User: My target is a Bacteroidota protein annotated as Bacteriocin-protection, YdeI or OmpD-Associated: MEGYFKDKQIVRQLEKSKGGYFFLIINSETVEQLTRKKQTRLICRLDGKISFQCGLNHYGDGNFFIIISSKNMKAINKNDGDLIYFEISEDPNPLGAEIPETVQILLEQDAVLKEKFDLLTDGKKRSILFQVNKIKDIDKQVIKTIGLINNPNMGRPKKL

My starting design is a 90-residue minibinder: NPGPPSKAWRELVRLTGGSPDAMADMIVRVMRVVFVALERRYPNASIDEILDKFFSRPEIKEVVERMGDDPKIQEFLRELERERERRLRQ

Here is the predicted structure of the unmutated complex.
């Protein structure tokens, strides 16, 4: 099955100087099979119990790793040195959340705004969707979306 | 002297620089999205039920209060009435 991989691995923790995160190694051969290679966004499932969105990080030896949060480690009752079964697949929604209906309608109606949105980096798209999804009022949601797409530096001070 | 503008209104002014033409363009764009979103959220509602939900919104009432005489706003309101008439004939 393309873009799907499962394995088991003894989970390890990064040095405290590097953030102390738990991680799983993903070898270079596996990454090369992914649609966007090292830039592919993934869903990881642990022990058949929980799933989370993640990306790939360079390990420094040509291989990659994914980070597991302490919250997710607690959720599966595992720690450093434990055996974890994991599955990774390509994330069908790499932006981290569904695009809200108001944003979908807005982009369907406004081709210029859609072009601007599509040209944004995935990081900026994710940031916009995160902010917009917190707004419950659809009028304010639409207004905020337009503002964020037209001003990608909103909320960031200019450098001298 | 009307009361202080809503947060949504202040954001519109910030985005447009307060230009009446830019405000009207933005407001019509927002109103179109809101109307379609209401239709999708209430797929079994009649056109009159959708219009009632639309015009009951405080943000829409504020638009009518502050810019109801604007030609672009008026044209949008007439467009909604023509759409209502079209659907009632069906």
């Amino acid at each position: 099955m393309e873009g799907y991989f499962k394995d088991k691995q003894i989970v390890r923790q990064l040095e405290k100087s590097k953030g102390g995160y738990f991680f799983l190694i993903i070898n270079s051969e596996t990454v090369e099979q992914l649609t966007r290679k090292k830039q592919t966004r993934l869903i990881c499932r642990l022990d058949g119990k929980i799933s989370f969105q993640c990306g790939l990080n360079h390990y420094g030896d040509g291989n990659f790793f994914i980070i597991i949060s302490s919250k997710n480690m607690k959720a599966i009752n595992k720690n450093d040195g434990d055996l974890i079964y994991f599955e990774i697949s390509e994330d069908p929604n790499p932006l981290g959340a569904e695009i809200p209906e108001t944003v979908q309608i807005l982009l369907e109606q406004d081709a210029v705004l859609k072009e601007k949105f599509d040209l944004l980096t995935d990081g900026k798209k994710r940031s916009i969707l995160f902010q917009v999804n917190k707004i419950k009022d659809i009028d304010k949601q639409v207004i905020k979306t337009i503002g964020l797409i037209n001003n990608p530096n909103m909320g960031r001070p200019k450098k001298l | 002297n009307p009361g202080p503008p809503s947060k949504a209104w202040r954001e519109l002014v910030r985005l447009t620089g307060g230009s009446p033409d830019a405000m009207a363009d933005m407001i019509v764009r927002v109103m179109r999205v809101v109307f379609v979103a209401l239709e999708r959220r209430y797929p079994n509602a009649s056109i009159d039920e959708i219009l009632d939900k639309f015009f009951s919104r405080p943000e829409i009432k504020e638009v009518v209060e502050r810019m109801g005489d604007d030609p672009k706003i008026q044209e949008f309101l007439r467009e909604l009435e023509r759409e209502r008439e079209r659907r009632l004939r069906q």

How does it sit on the target?

Expert: The binder's helix 2 lies against a mostly helical surface. Its V30, V33, V34 and V36 cover a hydrophobic patch that includes target I105, L106, I138, V142 and I143, while its R29 and R40 form salt bridges with target D110 and E108. Helix 1 rests on target K140, I143 and G147, and binder R57 and E59 sit by target D137 and D139. All structures and binding effects here are computed, not measured.

User: Does R to T at position 32 weaken or strengthen binding?

Expert: Neither; predicted binding is steady. Both side chains only graze target Q109 from helix 2, so there seems little to lose. The starting design remains the current lead.

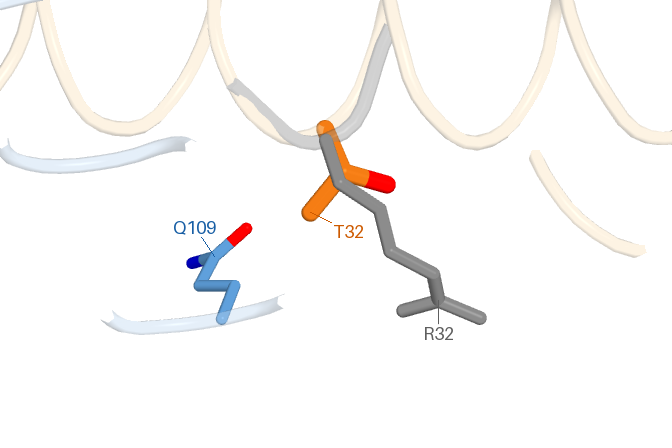
R to T at position 32 near target Q109, with the old side chain gray, the new one orange and target residues blue. Only one of the repeated predictions is pictured each time, with dashes for its possible hydrogen bonds; the discussion ignores those that don't recur across predictions.

User: Would V to I at position 30 bind better or worse than the current lead?

Expert: About the same, as modelled. Isoleucine meets target V142 and I143 just as valine does, so its extra carbon finds no new partner. Binder A8 loses contact with target K140, and valine stays.

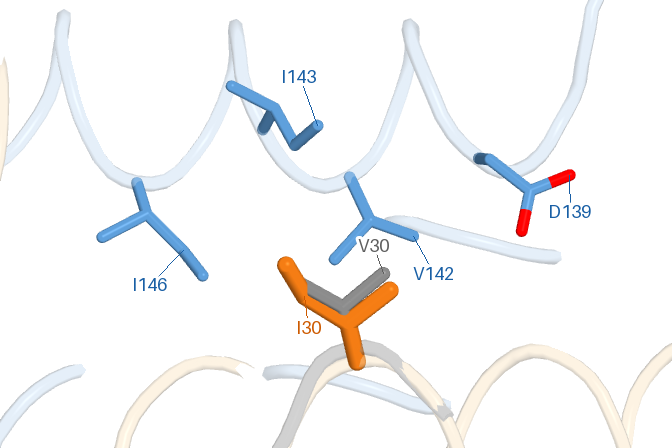
V to I at position 30, with target D139, V142, I143 and I146.

User: How does binding shift, if at all, with R to S at position 57?

Expert: It doesn't shift in the prediction. This loop arginine forms salt bridges with target D137 and D139 and touches I138, whereas serine only hydrogen-bonds to D139. Binder A8 leaves target K140, but binder E59 pairs with that lysine and binder A37 reaches target I138, which may compensate. Arginine stays.

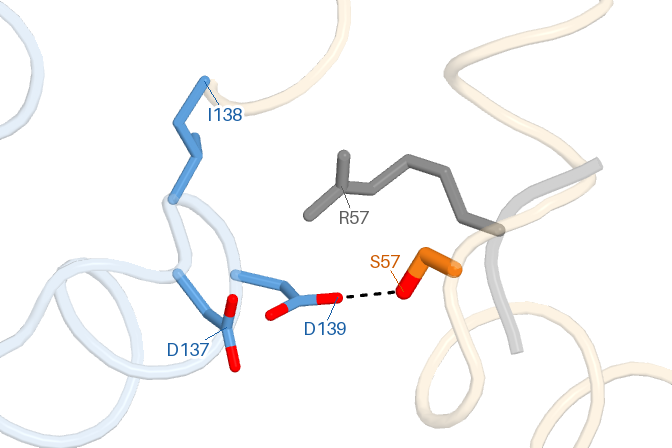
R to S at position 57, with target D137, I138 and D139.

User: Could R to K at position 29 boost binding?

Expert: Yes, a boost is predicted. Lysine keeps the salt bridge to target D110 and also packs against it, perhaps because its compact tip fits more easily than arginine's broad guanidinium group. This variant becomes the current lead.

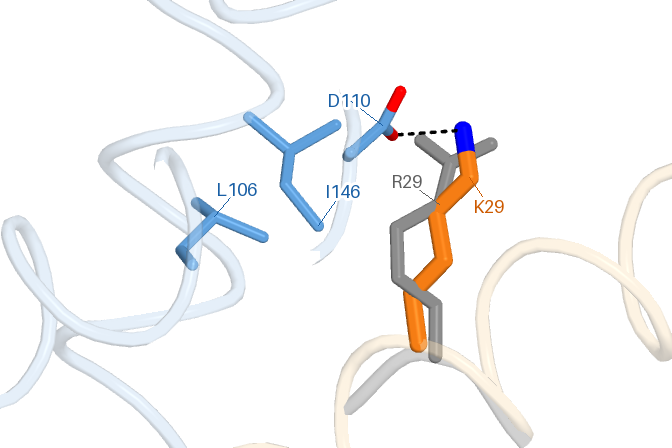
R to K at position 29, with target L106, D110 and I146.

User: Evaluate the effect of V to L at position 33 on affinity.

Expert: Predicted affinity falls sharply. Valine nestles among target T102, I105, L106 and V142, in the middle of the patch. The leucine variant cannot be placed reliably on the target, so its contacts are unknown, but the longer side chain plausibly overfills a snug pocket.

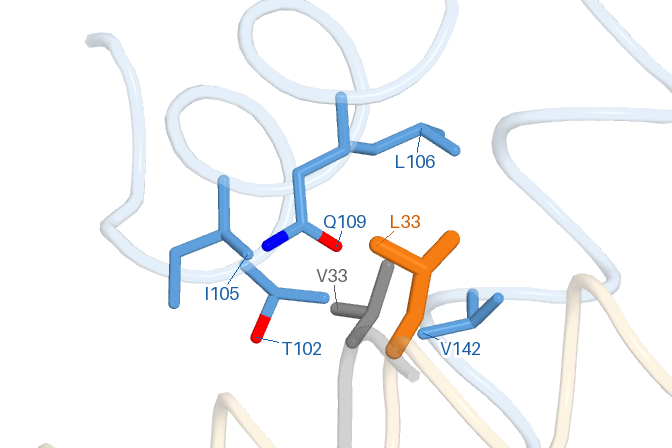
V to L at position 33, with target T102, I105, L106, Q109 and V142.

User: Is R to Q at position 32 worth pursuing?

Expert: Not for binding, which is computed to be unchanged. Glutamine, like arginine, hardly reaches target Q109, again suggesting a peripheral position. Binder V30 slips off target I143 at no apparent cost.

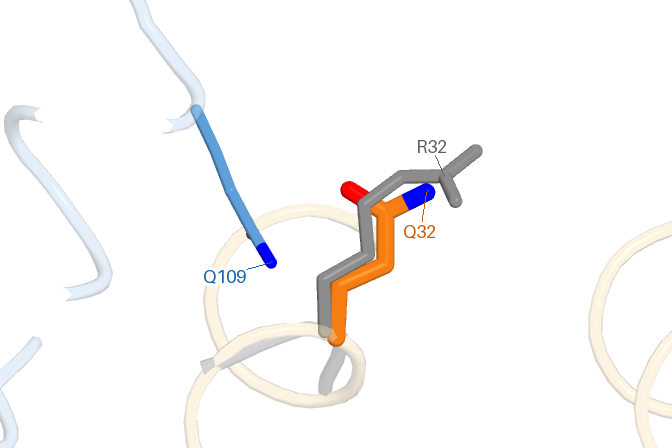
R to Q at position 32, with target Q109.

User: Does L to I at position 15 weaken or strengthen binding?

Expert: Neither; the prediction holds level. Both isomers lie against target G147 from helix 1. Glycine has no side chain, so the surface there probably accepts either shape.

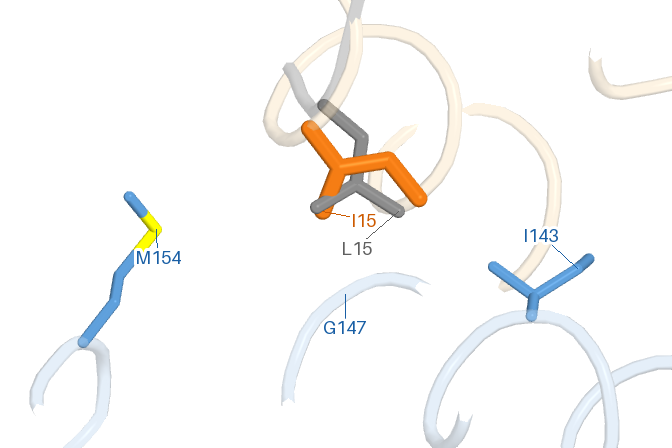
L to I at position 15, with target I143, G147 and M154.

User: Would R to Y at position 40 bind better or worse?

Expert: Far worse than the current lead, by prediction. Arginine lies along target E101 and I105 and forms a salt bridge with E108, while the tyrosine variant has no dependable bound structure. A rigid, neutral ring presumably cannot replace that flexible reach and positive charge.

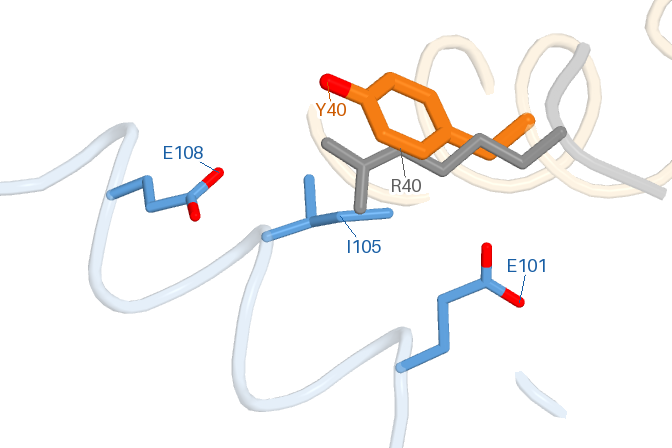
R to Y at position 40, with target E101, I105 and E108.

User: How does binding shift, if at all, with V to T at position 36?

Expert: Modelled binding shifts upward. Threonine is shaped like valine and preserves the packing on target I105, while its hydroxyl adds a hydrogen bond to target Q109, a likely source of the gain. Binder R32 also settles against that glutamine. The current lead now carries K29 and T36.

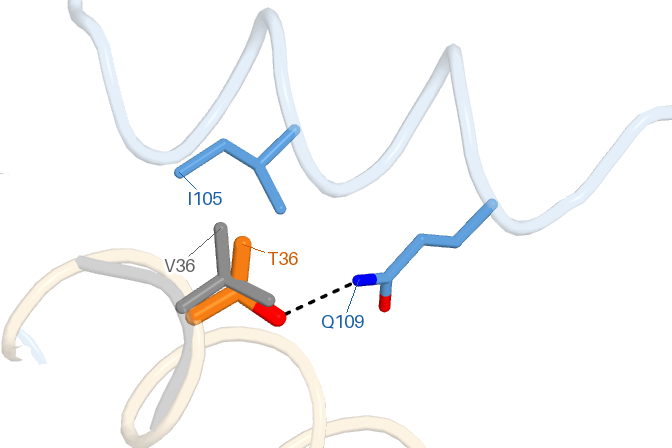
V to T at position 36, with target I105 and Q109.

User: Could E to F at position 59 boost binding?

Expert: Yes, stronger binding is expected. On helix 4, glutamate holds a negative charge close to target D137 and D139. Phenylalanine still touches D139 and also reaches target I143, so it probably both relieves repulsion and adds hydrophobic contact. F59 joins the current lead.

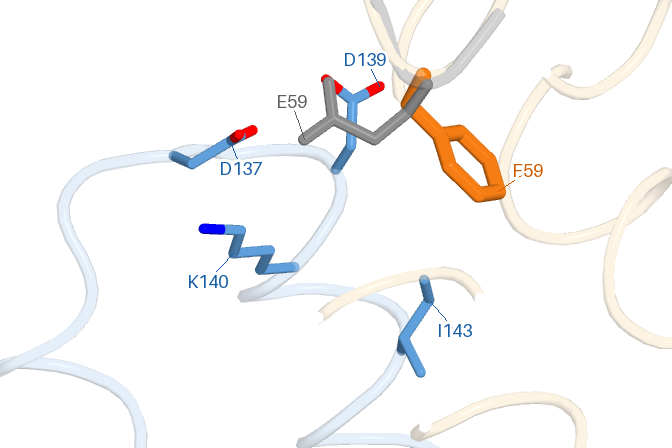
E to F at position 59, with target D137, D139, K140 and I143.

User: Evaluate the effect of K to E at position 7.

Expert: There is no discernible effect on predicted affinity. This helix 1 lysine has no lasting target contact. Glutamate gains a salt bridge to target K140, but binder A8 loses its contact there, and the changes may cancel. The mutation is not kept.

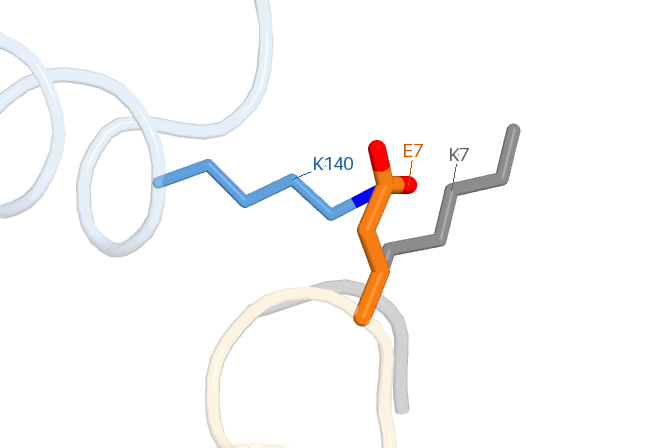
K to E at position 7, with target K140.

User: Is V to Y at position 34 worth pursuing?

Expert: No, it is predicted to bind worse. Valine touches target I138 and D139, and tyrosine retains only I138. Elsewhere, binder L15 replaces L12 against target I143, and target E101 trades packing with binder R40 for a salt bridge with binder R41. The bulky ring may be nudging the binder out of its seat.

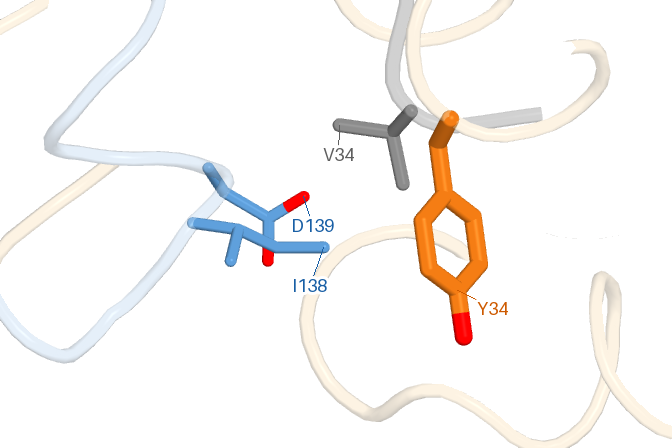
V to Y at position 34, with target I138 and D139.

User: Does F to D at position 59 weaken or strengthen binding?

Expert: It weakens predicted binding. Aspartate gives up target I143 and puts negative charge back against target D139. Neighboring contacts change too, including loss of the salt bridge from binder R57 to target D137. As with glutamate, repulsion is a likely cause.

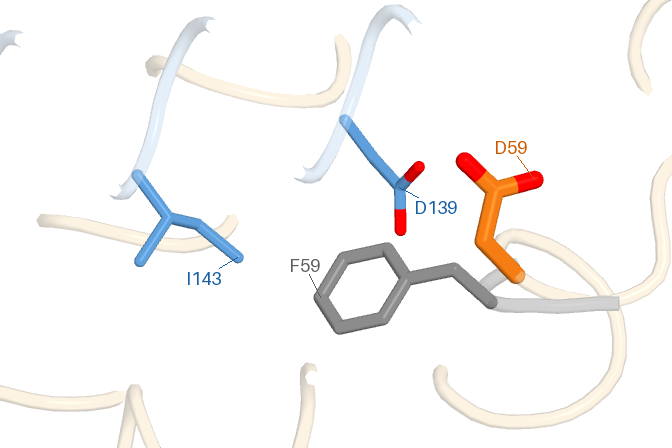
F to D at position 59, with target D139 and I143.

User: Would A to L at position 8 bind better or worse?

Expert: Neither; it is modelled as about the same. Alanine touches target K140, and leucine extends to D139 and I143 as well. However, binder L12 loses target I143, so the packing seems merely redistributed. Alanine stays.

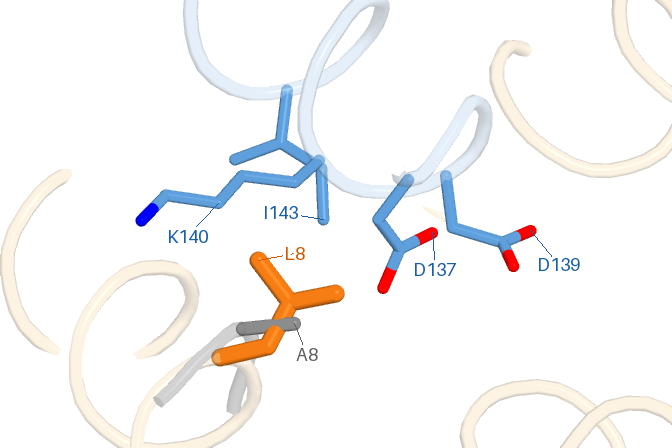
A to L at position 8, with target D137, D139, K140 and I143.

User: How does binding shift, if at all, with K to Y at position 29?

Expert: It shifts downward in the prediction. Tyrosine swaps the salt bridge with target D110 for a hydrogen bond and presses against L106, D110 and I146. Binder L38 gains target I138, but binder A8, R32 and V33 lose target K140, Q109 and T102, respectively. Making room for the ring may disturb the wider fit.

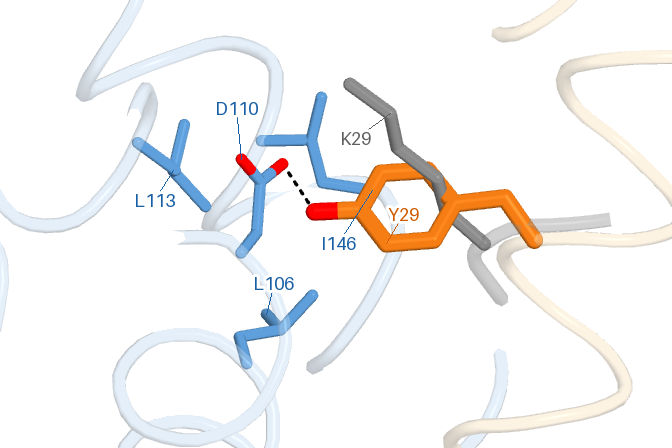
K to Y at position 29, with target L106, D110, L113 and I146.

User: Could L to H at position 15 boost binding?

Expert: No, binding is expected to stay level. Histidine keeps leucine's contact with target G147 and adds M154 without evident benefit, which fits a tolerant position. Leucine stays.

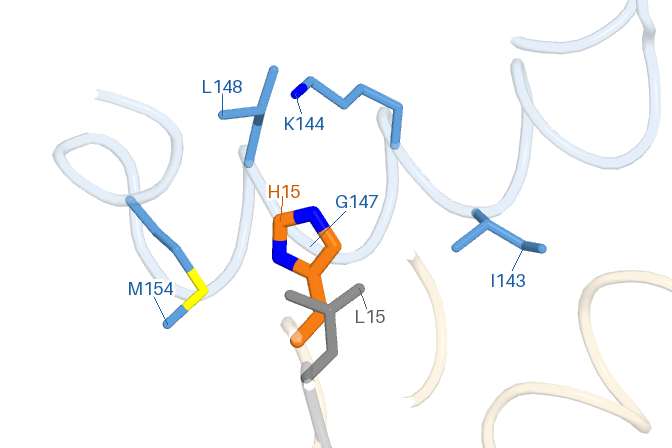
L to H at position 15, with target I143, K144, G147, L148 and M154.

User: Evaluate the effect of K to Q at position 29.

Expert: Computed affinity is essentially unchanged. Glutamine replaces the salt bridge to target D110 with a hydrogen bond and leans on L106 and I146, while binder L15 takes over from L12 at target I143. Since neutral glutamine matches lysine while arginine and tyrosine trail it, a slim polar side chain seems to matter more than charge. Lysine stays.

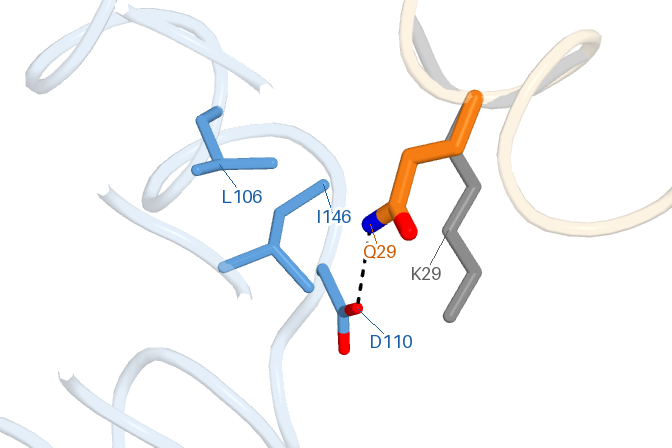
K to Q at position 29, with the old binder laid onto the new pose beside target L106, D110 and I146.

User: Which design ranks best overall?

Expert: The variant combining R to K at position 29, V to T at position 36 and E to F at position 59: NPGPPSKAWRELVRLTGGSPDAMADMIVKVMRVVFTALERRYPNASIDEILDKFFSRPFIKEVVERMGDDPKIQEFLRELERERERRLRQ

It is predicted to bind far better than the starting design, and its interface is modelled with confidence.

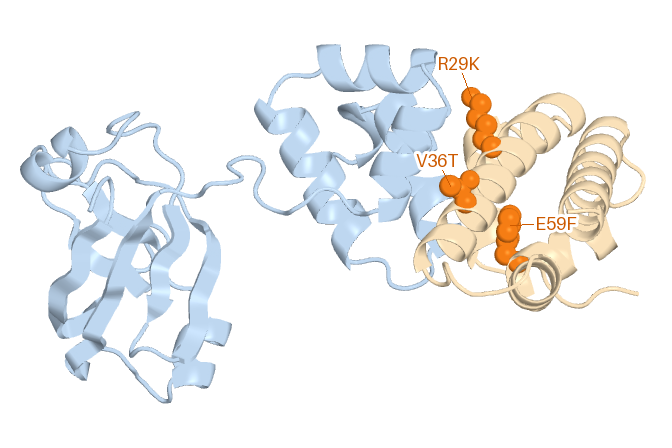
The final complex, with the target pale blue, the binder pale orange and side chains that differ from the start as orange spheres.

User: What does this target want from a binder?

Expert: The predictions favor compact hydrophobic side chains where helix 2 crosses the target's patch: valine at binder positions 33 and 34, and valine or isoleucine at 30. Around them, they favor lysine or glutamine at 29 facing target D110, threonine at 36 for target I105 and Q109, and arginine at 40 for target E108. At binder position 59, they favor phenylalanine reaching target I143.

Binder positions 7, 8, 15, 32 and 57 tolerate the mutations tried, with no predicted gain. The predictions argue against an acid at 59, tyrosine at 29 or 34 and, most strongly, leucine at 33 or tyrosine at 40.